# Fitting a minibinder to RadC, mutation by mutation

The site on the DNA repair protein RadC from Sphingopyxis posed a mixed chemical problem. Leucine, isoleucine and methionine side chains lay beside charged arginines and exposed backbone groups. A binder on such a surface has to cover nonpolar atoms while leaving polar ones with a partner or with access to water.

The target sequence, possibly a single domain of the protein: MILLEPIDKLPRAAGAAGFVSRDAEDAIARHLLRPMLFADREIALLAGFDAYGRLAGLESAAGDTTGRCVITPSCWNRLLGQRVATVLMAHNHPSGIARPSDADLRCTQEAGQFLRLLGIDLSDHLIFVESGHFSFRGAGLI

The starting minibinder, 76 residues long: MTEREELERRRDEVHERLRKALPKNYILIQIFPGPDGKNIVEVHIFREVGPGSRQIEEHDLTIEEAERFAEEKERQ

In silico complex, binder last:
């Protein structure tokens, strides 16, 4: 059986600092993530993909009253209740500064460690601003 | 324009048509290589993300079928 992989999952190389300009964003970023992350507050999304690269689940952490995007155990439970092989994390910075915060770094590291214990790959963490997005993987941070 | 670039242009146009026709939904269109060298255009339709929004409508189509799918949604 030939495994099907989406053409849209062939990423463009990130720039030297891990930044991908808006005109270089792939279809997942342009059509799914960016429209859902358009807000004046930080919103976090988790996208789960199956072993064939098909989107299997999509969860949001936009309910945090502190203004921080925090991924709760219930958010993970709902996402991982699907047959998920990879997870893509994304959030926005309304400030317009794409650089990850210390909290973003810790959250990404913890999520990666958690998913690895379950045999699930954290494919990337993307931080969206108007001009494009920062890629943790493109920057070598994961 | 290459054949791949034309396919992606048509996919992006289908996406825009569906976004306008289904303003309460989010749309993702993925393109996969098919078993006989023909591309599979997979249309995902979501409600707003949140608790209880795990229903995903999925259609495996040719690009021509995806264009007709968009026409059908525009008429509804």
């Amino acid at each position: 059986m030939i495994l099907l992989e989406p053409i849209d999952k062939l990423p463009r190389a990130a720039g030297a600092a891990g930044f991908v300009s808006r005109d270089a964003e792939d279809a997942i970023a342009r059509h799914l993530l960016r429209p859902m992350l358009f807000a004046d507050r930080e919103i976090a999304l988790l996208a789960g993909f199956d072993a064939y690269g098909r989107l299997a689940g999509l969860e949001s952490a936009a309910g945090d009253t502190t203004g921080r995007c925090v991924i709760t155990p219930s958010c993970w439970n709902r996402l991982l209740g699907q047959r998920v092989a990879t997870v893509l994390m994304a959030h926005n910075h309304p400030s317009g500064i794409a650089r990850p915060s210390d909290a973003d770094l810790r959250c990404t590291q913890e999520a990666g460690q958690f998913l690895r214990l379950l045999g699930i790959d954290l494919s990337d963490h993307l931080i969206f601003v108007e001009s494009g997005h920062f890629s943790f993987r493109g920057a070598g941070l994961i | 324009m290459t054949e791949r670039e034309e396919l992606e242009r048509r996919r992006d146009e289908v996406h825009e048509r569906l976004r306008k026709a289904l303003p309460k939904n989010y749309i993702l269109i993925q393109i996969f290589p098919g078993p006989d060298g023909k591309n599979i255009v997979e249309v995902h339709i979501f409600r707003e993300v949140g608790p209880g929004s795990r229903q995903i409508e999925e259609h495996d189509l040719t690009i021509e079928e995806a264009e007709r799918f968009a026409e059908e949604k525009e008429r509804q």

Each step mutated the best design so far, called the baseline, and was judged against it. All structures and effects on binding were computed, so they are plausible estimates and not measurements.

## Step 1: D12V and H15M

Both mutations lay in the binder's first helix. D12 formed a salt bridge with target R30, and both D12 and H15 rested against target H31. Together, D12V and H15M were predicted to make the design bind worse, and the baseline stayed.

The variant could not be placed reliably on the target. Valine cannot form a salt bridge, which may have mattered, but its effect was not separable from that of methionine.

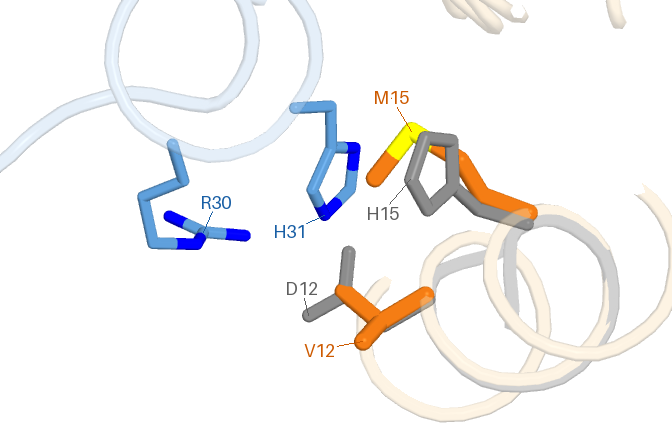
D12V and H15M laid onto the earlier design's pose, with old side chains in gray, new ones in orange and target R30 and H31 in blue. Throughout, dashed lines are the polar contacts of just the one model drawn; the discussion ignores those that don't recur across predictions.

## Step 2: H15L and N39W

H15L replaced the histidine beside target H31, while N39W changed a second-strand residue with no steady target contact. This variant was a weaker predicted binder than the baseline and was set aside.

Its binding geometry was uncertain. Both variants lacking H15 had fared worse, hinting that the histidine was useful, although each carried a second mutation.

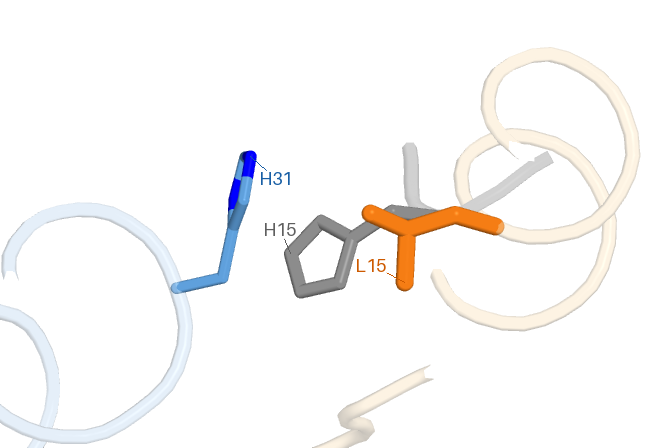
H15L beside target H31.

## Step 3: F32Y

F32, in the binder's first strand, lay against target E5, P6, G53 and R54. The F32Y variant was expected to associate less readily than the baseline, so phenylalanine stayed.

No dependable pose emerged. Tyrosine adds only a hydroxyl, which may have lacked room or a hydrogen-bond partner.

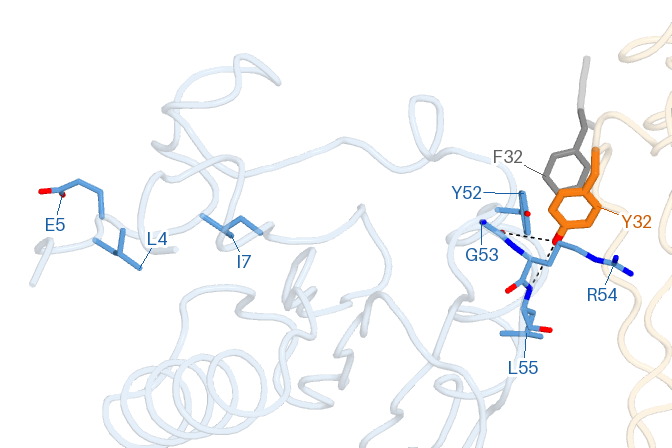
F32Y with target residues including E5, Y52, G53 and R54.

## Step 4: N39Y

N39Y put an aromatic ring on the binder's second strand, where asparagine had made no lasting contact. Set against the baseline, the variant was a far stronger binder in the prediction, and it became the new baseline.

Y39 packed against target L4 and I7 and hydrogen-bonded to the backbone of target E5. Binder E8 also gained contact with target I7. Tyrosine probably suited this N-terminal stretch by offering a ring to its nonpolar side chains and a hydroxyl to its backbone. Tryptophan had been tried only alongside H15L, so the two rings could not be compared fairly.

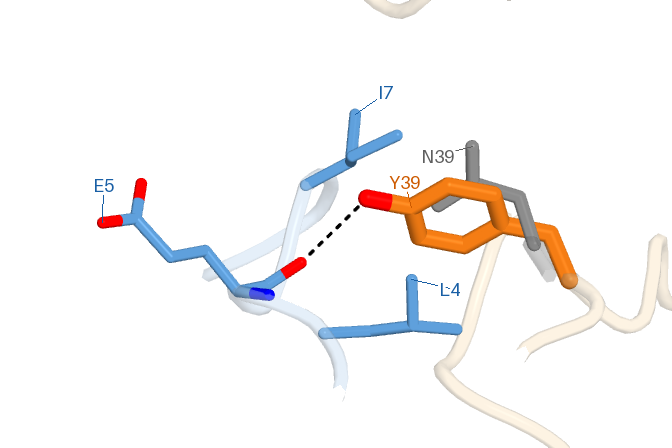
N39Y with target L4, E5 and I7.

## Step 5: Q30F

Q30, in the binder's first strand, hydrogen-bonded to the backbone of target G53 and L55. The computed verdict on Q30F was strongly destabilizing for binding, and it was dropped.

The variant had no trustworthy placement. A phenyl ring cannot replace an amide's hydrogen bonds, so it may have left the target loop's backbone unsatisfied.

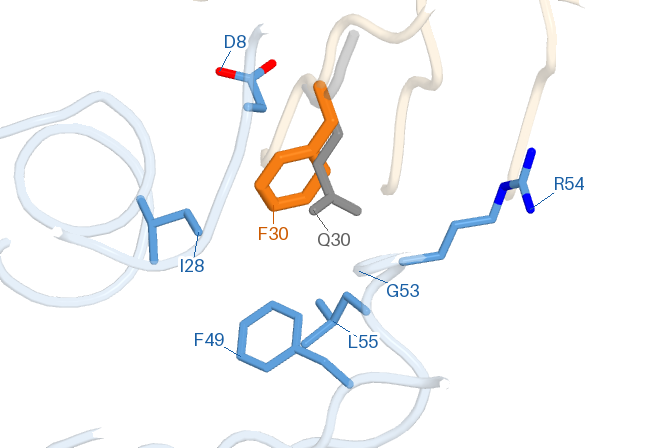
Q30F laid onto the earlier design's pose, with target residues including F49, G53 and L55.

## Step 6: R54F

The binder's own R54, in its third strand, only grazed target R78. R54F was predicted to make the design bind better and was carried forward.

F54 settled against target M36 and L58, and binder S53 gained a hydrogen bond to target R78. A like-charge approach between binder E8 and target D8 also disappeared. The likeliest benefit was that a nonpolar ring now covered a nonpolar patch.

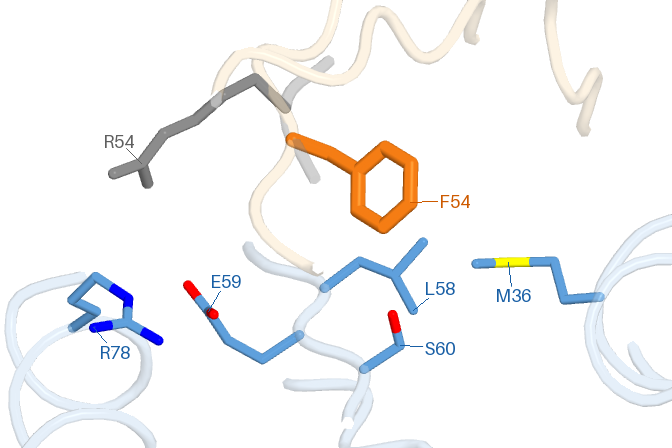
R54F with target M36, L58, E59, S60 and R78.

## Step 7: Y26D

Y26, in the binder's first strand, touched target P35 and M36. The Y26D variant was about the same as the baseline in predicted binding and was not adopted.

D26 kept the M36 contact but not P35. Binder I31, P33 and Y39 also lost contacts near the target's N-terminus. Apparently these losses cost little or were offset.

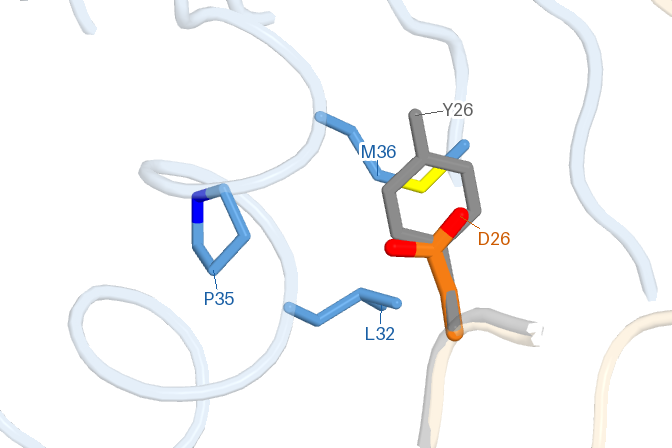
Y26D with target L32, P35 and M36.

## Step 8: R4Y

R4, in the binder's first helix, hydrogen-bonded to the backbone of target P6 and leaned on target I7. With R4Y, the design was modelled as associating less readily, and the baseline was unchanged.

Y4 still touched I7 but lacked the hydrogen bond. Binder E8 and I31 lost their packing against I7, and I31 lost a backbone hydrogen bond to target D8. The ring may have unsettled the fit of this whole target segment.

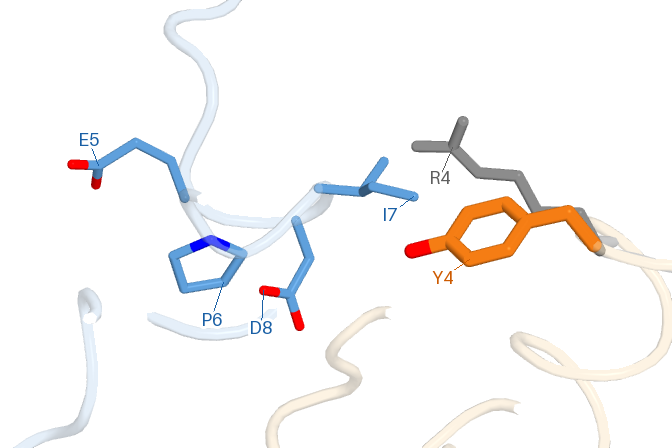
R4Y with target E5, P6, I7 and D8.

## Step 9: F46I and S53R

F46, in the binder's second strand, contacted target L32, L55 and L58, while S53, in the third, hydrogen-bonded to target E59 and R78. Set against the baseline, the variant with F46I and S53R was a stronger predicted binder, and both mutations were kept.

I46 touched only L58, and R53 lay against R78 despite their like charges. Binder F54 gained contact with target S60, and binder I56 with target L55, while some packing against target L4 and I7 was lost. The smaller isoleucine may have let the third strand settle closer, but neither mutation was tested alone.

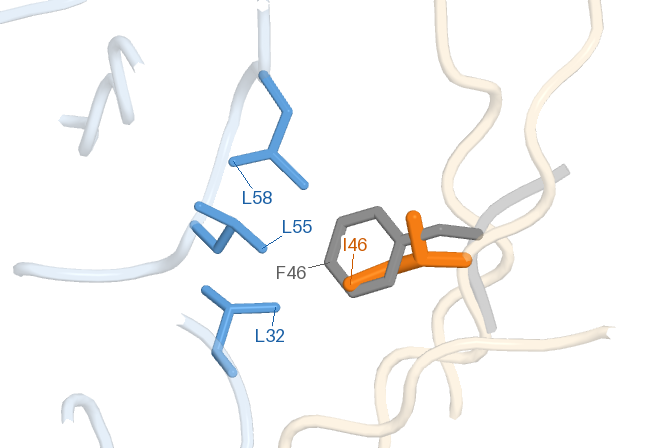
F46I with target L32, L55 and L58.

## Step 10: Y26M

Binder Y26 still rested on target P35 and M36. Y26M was computed to be destabilizing for binding, so tyrosine remained.

M26 reached only M36. Binder I46 lost its contact with target L58, while binder R4 gained contacts with target I7. Losing P35 was an unlikely explanation, because aspartate had lost it without penalty. A shift around I46 was possible, but the contacts did not settle the cause.

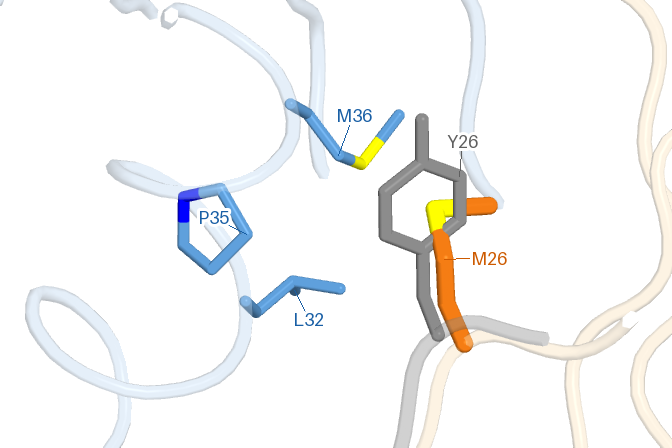
Y26M with target L32, P35 and M36.

## Step 11: R53V

Binder R53 packed against target R78, bringing positive charges close together. R53V was predicted to leave binding essentially unchanged, and the baseline kept arginine.

V53 made no steady target contact. Lost packing and relieved repulsion may have cancelled, or the position may simply have contributed little.

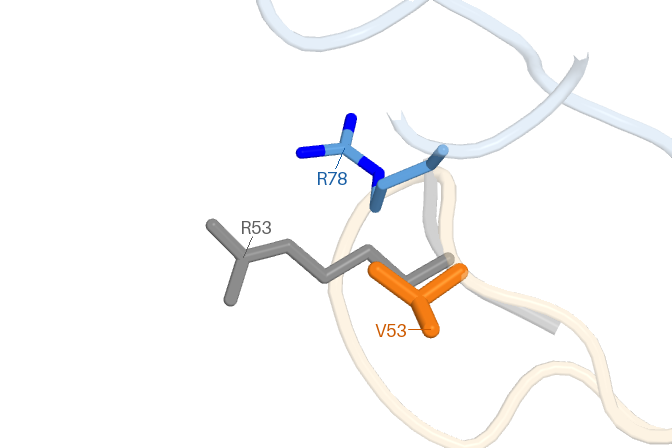
R53V beside target R78.

## Step 12: Q30M and F54W

Q30M removed the binder amide that bonded to the backbone of target G53 and L55. F54W enlarged the ring lying on target M36, L58, E59 and S60. The variant was expected to be a weaker binder than the baseline and was not kept.

M30 packed against target P6 and F49 but lacked the hydrogen bonds. W54 stayed on its patch and hydrogen-bonded to S60, and binder R4 and E8 regained contact with target I7. Given step 5, the loss of glutamine was the likelier cause, although tryptophan could have contributed.

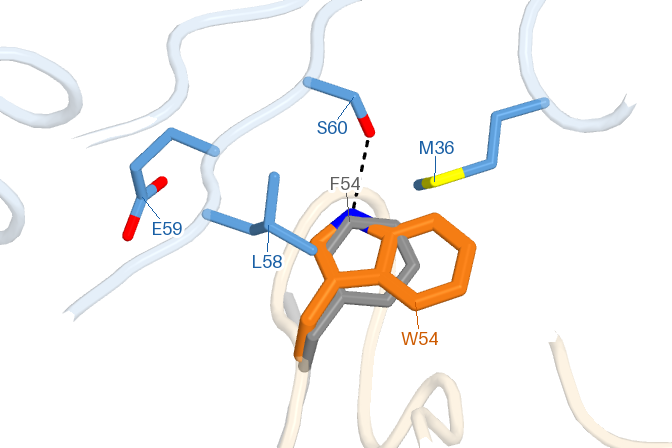
F54W with target M36, L58, E59 and S60.

## Step 13: F54R

F54R restored the binder's original arginine where phenylalanine had covered target M36, L58, E59 and S60. In the prediction, this variant associated less readily than the baseline, and F54 stayed.

The arginine still reached M36 and L58 and hydrogen-bonded to S60. Holding a charged group against a nonpolar patch probably cost more than that bond returned, consistent with step 6.

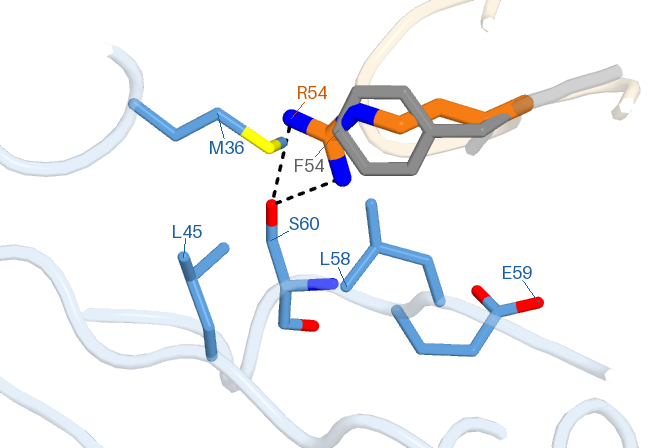
F54R with target M36, L45, L58, E59 and S60.

## Step 14: F32I and E58D

Binder F32 lay against target G53 and R54, and binder E58, in the third strand, just brushed that same arginine. Compared with the baseline, the variant with F32I and E58D was a roughly equivalent predicted binder, and neither mutation was retained.

I32 still packed against target R54, as binder Q30 now did too, while D58 had no steady contact. A smaller nonpolar side chain seemed adequate at position 32, at least in this pairing.

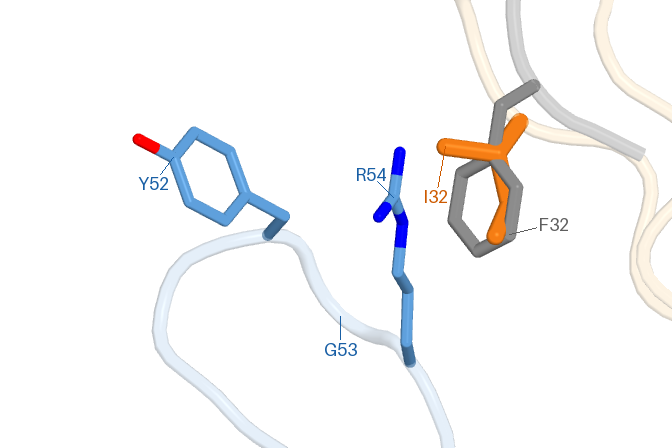
F32I with target Y52, G53 and R54.

## Step 15: Y26N

Y26N put a small amide in place of the binder ring touching target P35 and M36. The computed verdict was about neutral for binding, and the baseline stood.

Like aspartate, N26 retained only the M36 contact. An aromatic ring therefore appeared dispensable here.

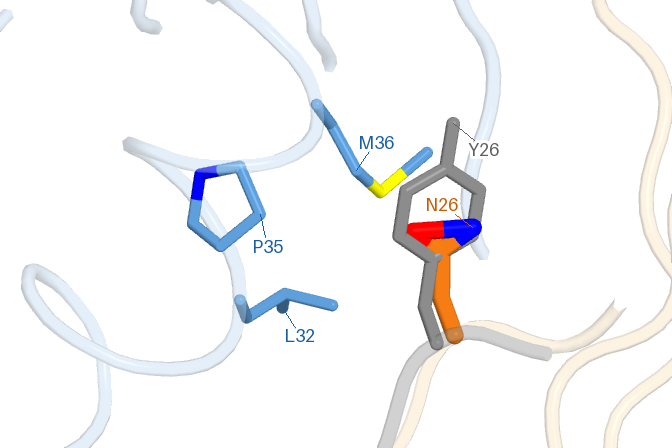
Y26N with target L32, P35 and M36.

## Step 16: I27Q

I27, in the binder's first strand, made only glancing contact with target H31. I27Q was predicted to make little difference to binding and was not carried forward.

Q27 skimmed target H31 and L32. The position was probably too peripheral for its polarity to matter.

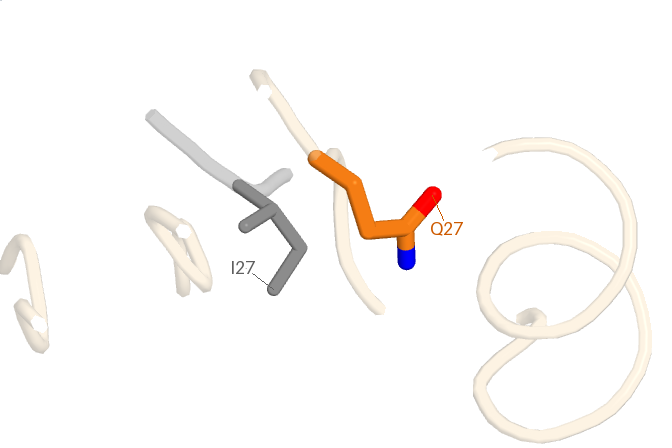
I27Q, with no target residue close enough to be drawn.

## Step 17: R53M

R53M removed the charge from the binder side chain that lay against target R78. The variant was much like the baseline in modelled binding, so the baseline remained.

M53 kept the packing without the like-charge pairing. Since arginine, valine and methionine fared alike, neither feature seemed important. This pointed toward F46I as the useful change in step 9, although a benefit from replacing serine could not be excluded.

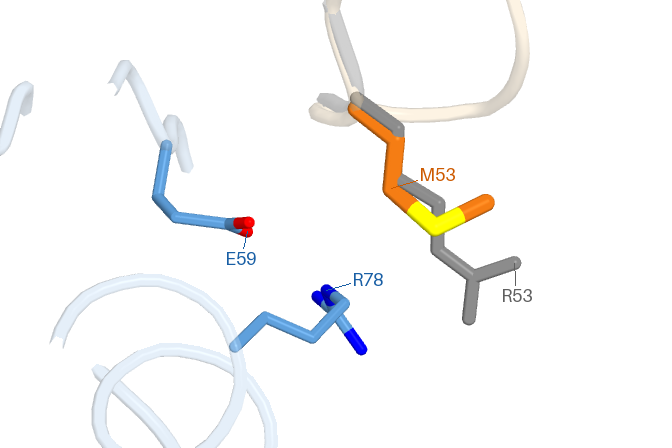
R53M with target E59 and R78.

## The design with N39Y, F46I, S53R and R54F

The best design overall was the baseline set in step 9, which was predicted to bind far better than the start and had a confidently modelled interface.

Its sequence: MTEREELERRRDEVHERLRKALPKNYILIQIFPGPDGKYIVEVHIIREVGPGRFQIEEHDLTIEEAERFAEEKERQ

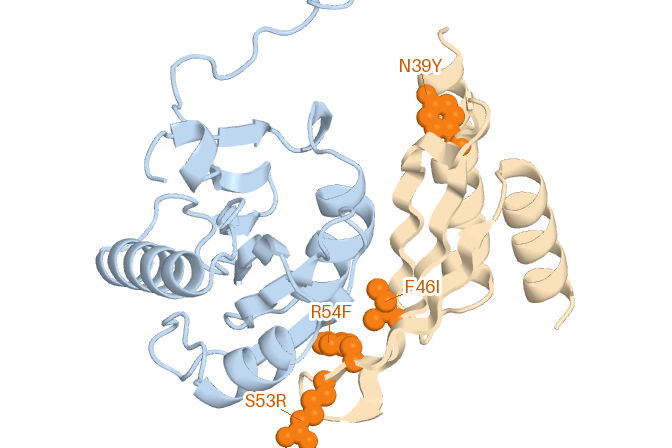
The whole final complex, with the target in pale blue, the binder in pale orange and side chains that differ from the start as orange spheres.

## What RadC wanted from a binder

The predictions favored tyrosine at binder position 39, which gave the largest gain, apparently by engaging the target's N-terminal stretch. Y39 was not among the final model's steady contacts, however, so its lasting role was uncertain.

They also favored nonpolar cover for the target's nonpolar residues. Phenylalanine at binder position 54 suited target M36 and L58 better than arginine did. Binder I46 shared target L58, while binder L28 and I56, neither of them varied, packed around target L55. At position 32, phenylalanine served and isoleucine was tolerated alongside E58D, but tyrosine was disfavored.

Polar groups were preferred where the target offered partners. Binder Q30 bonded to the backbone of target G53 and L55, and both variants with a nonpolar residue there lost predicted affinity. Binder D12 and E42 formed salt bridges with target R30 and R54, respectively, and binder H15 rested on target H31. The results supported keeping D12 and H15, though only through paired mutations, and E42 went untested.

Binder positions 27 and 53 tolerated the alternatives tried, and position 26 accepted small polar residues but not methionine. Beyond that, the predictions argued against tyrosine at position 4 and, most strongly, against trading the backbone hydrogen bonds of Q30 for a bulky ring.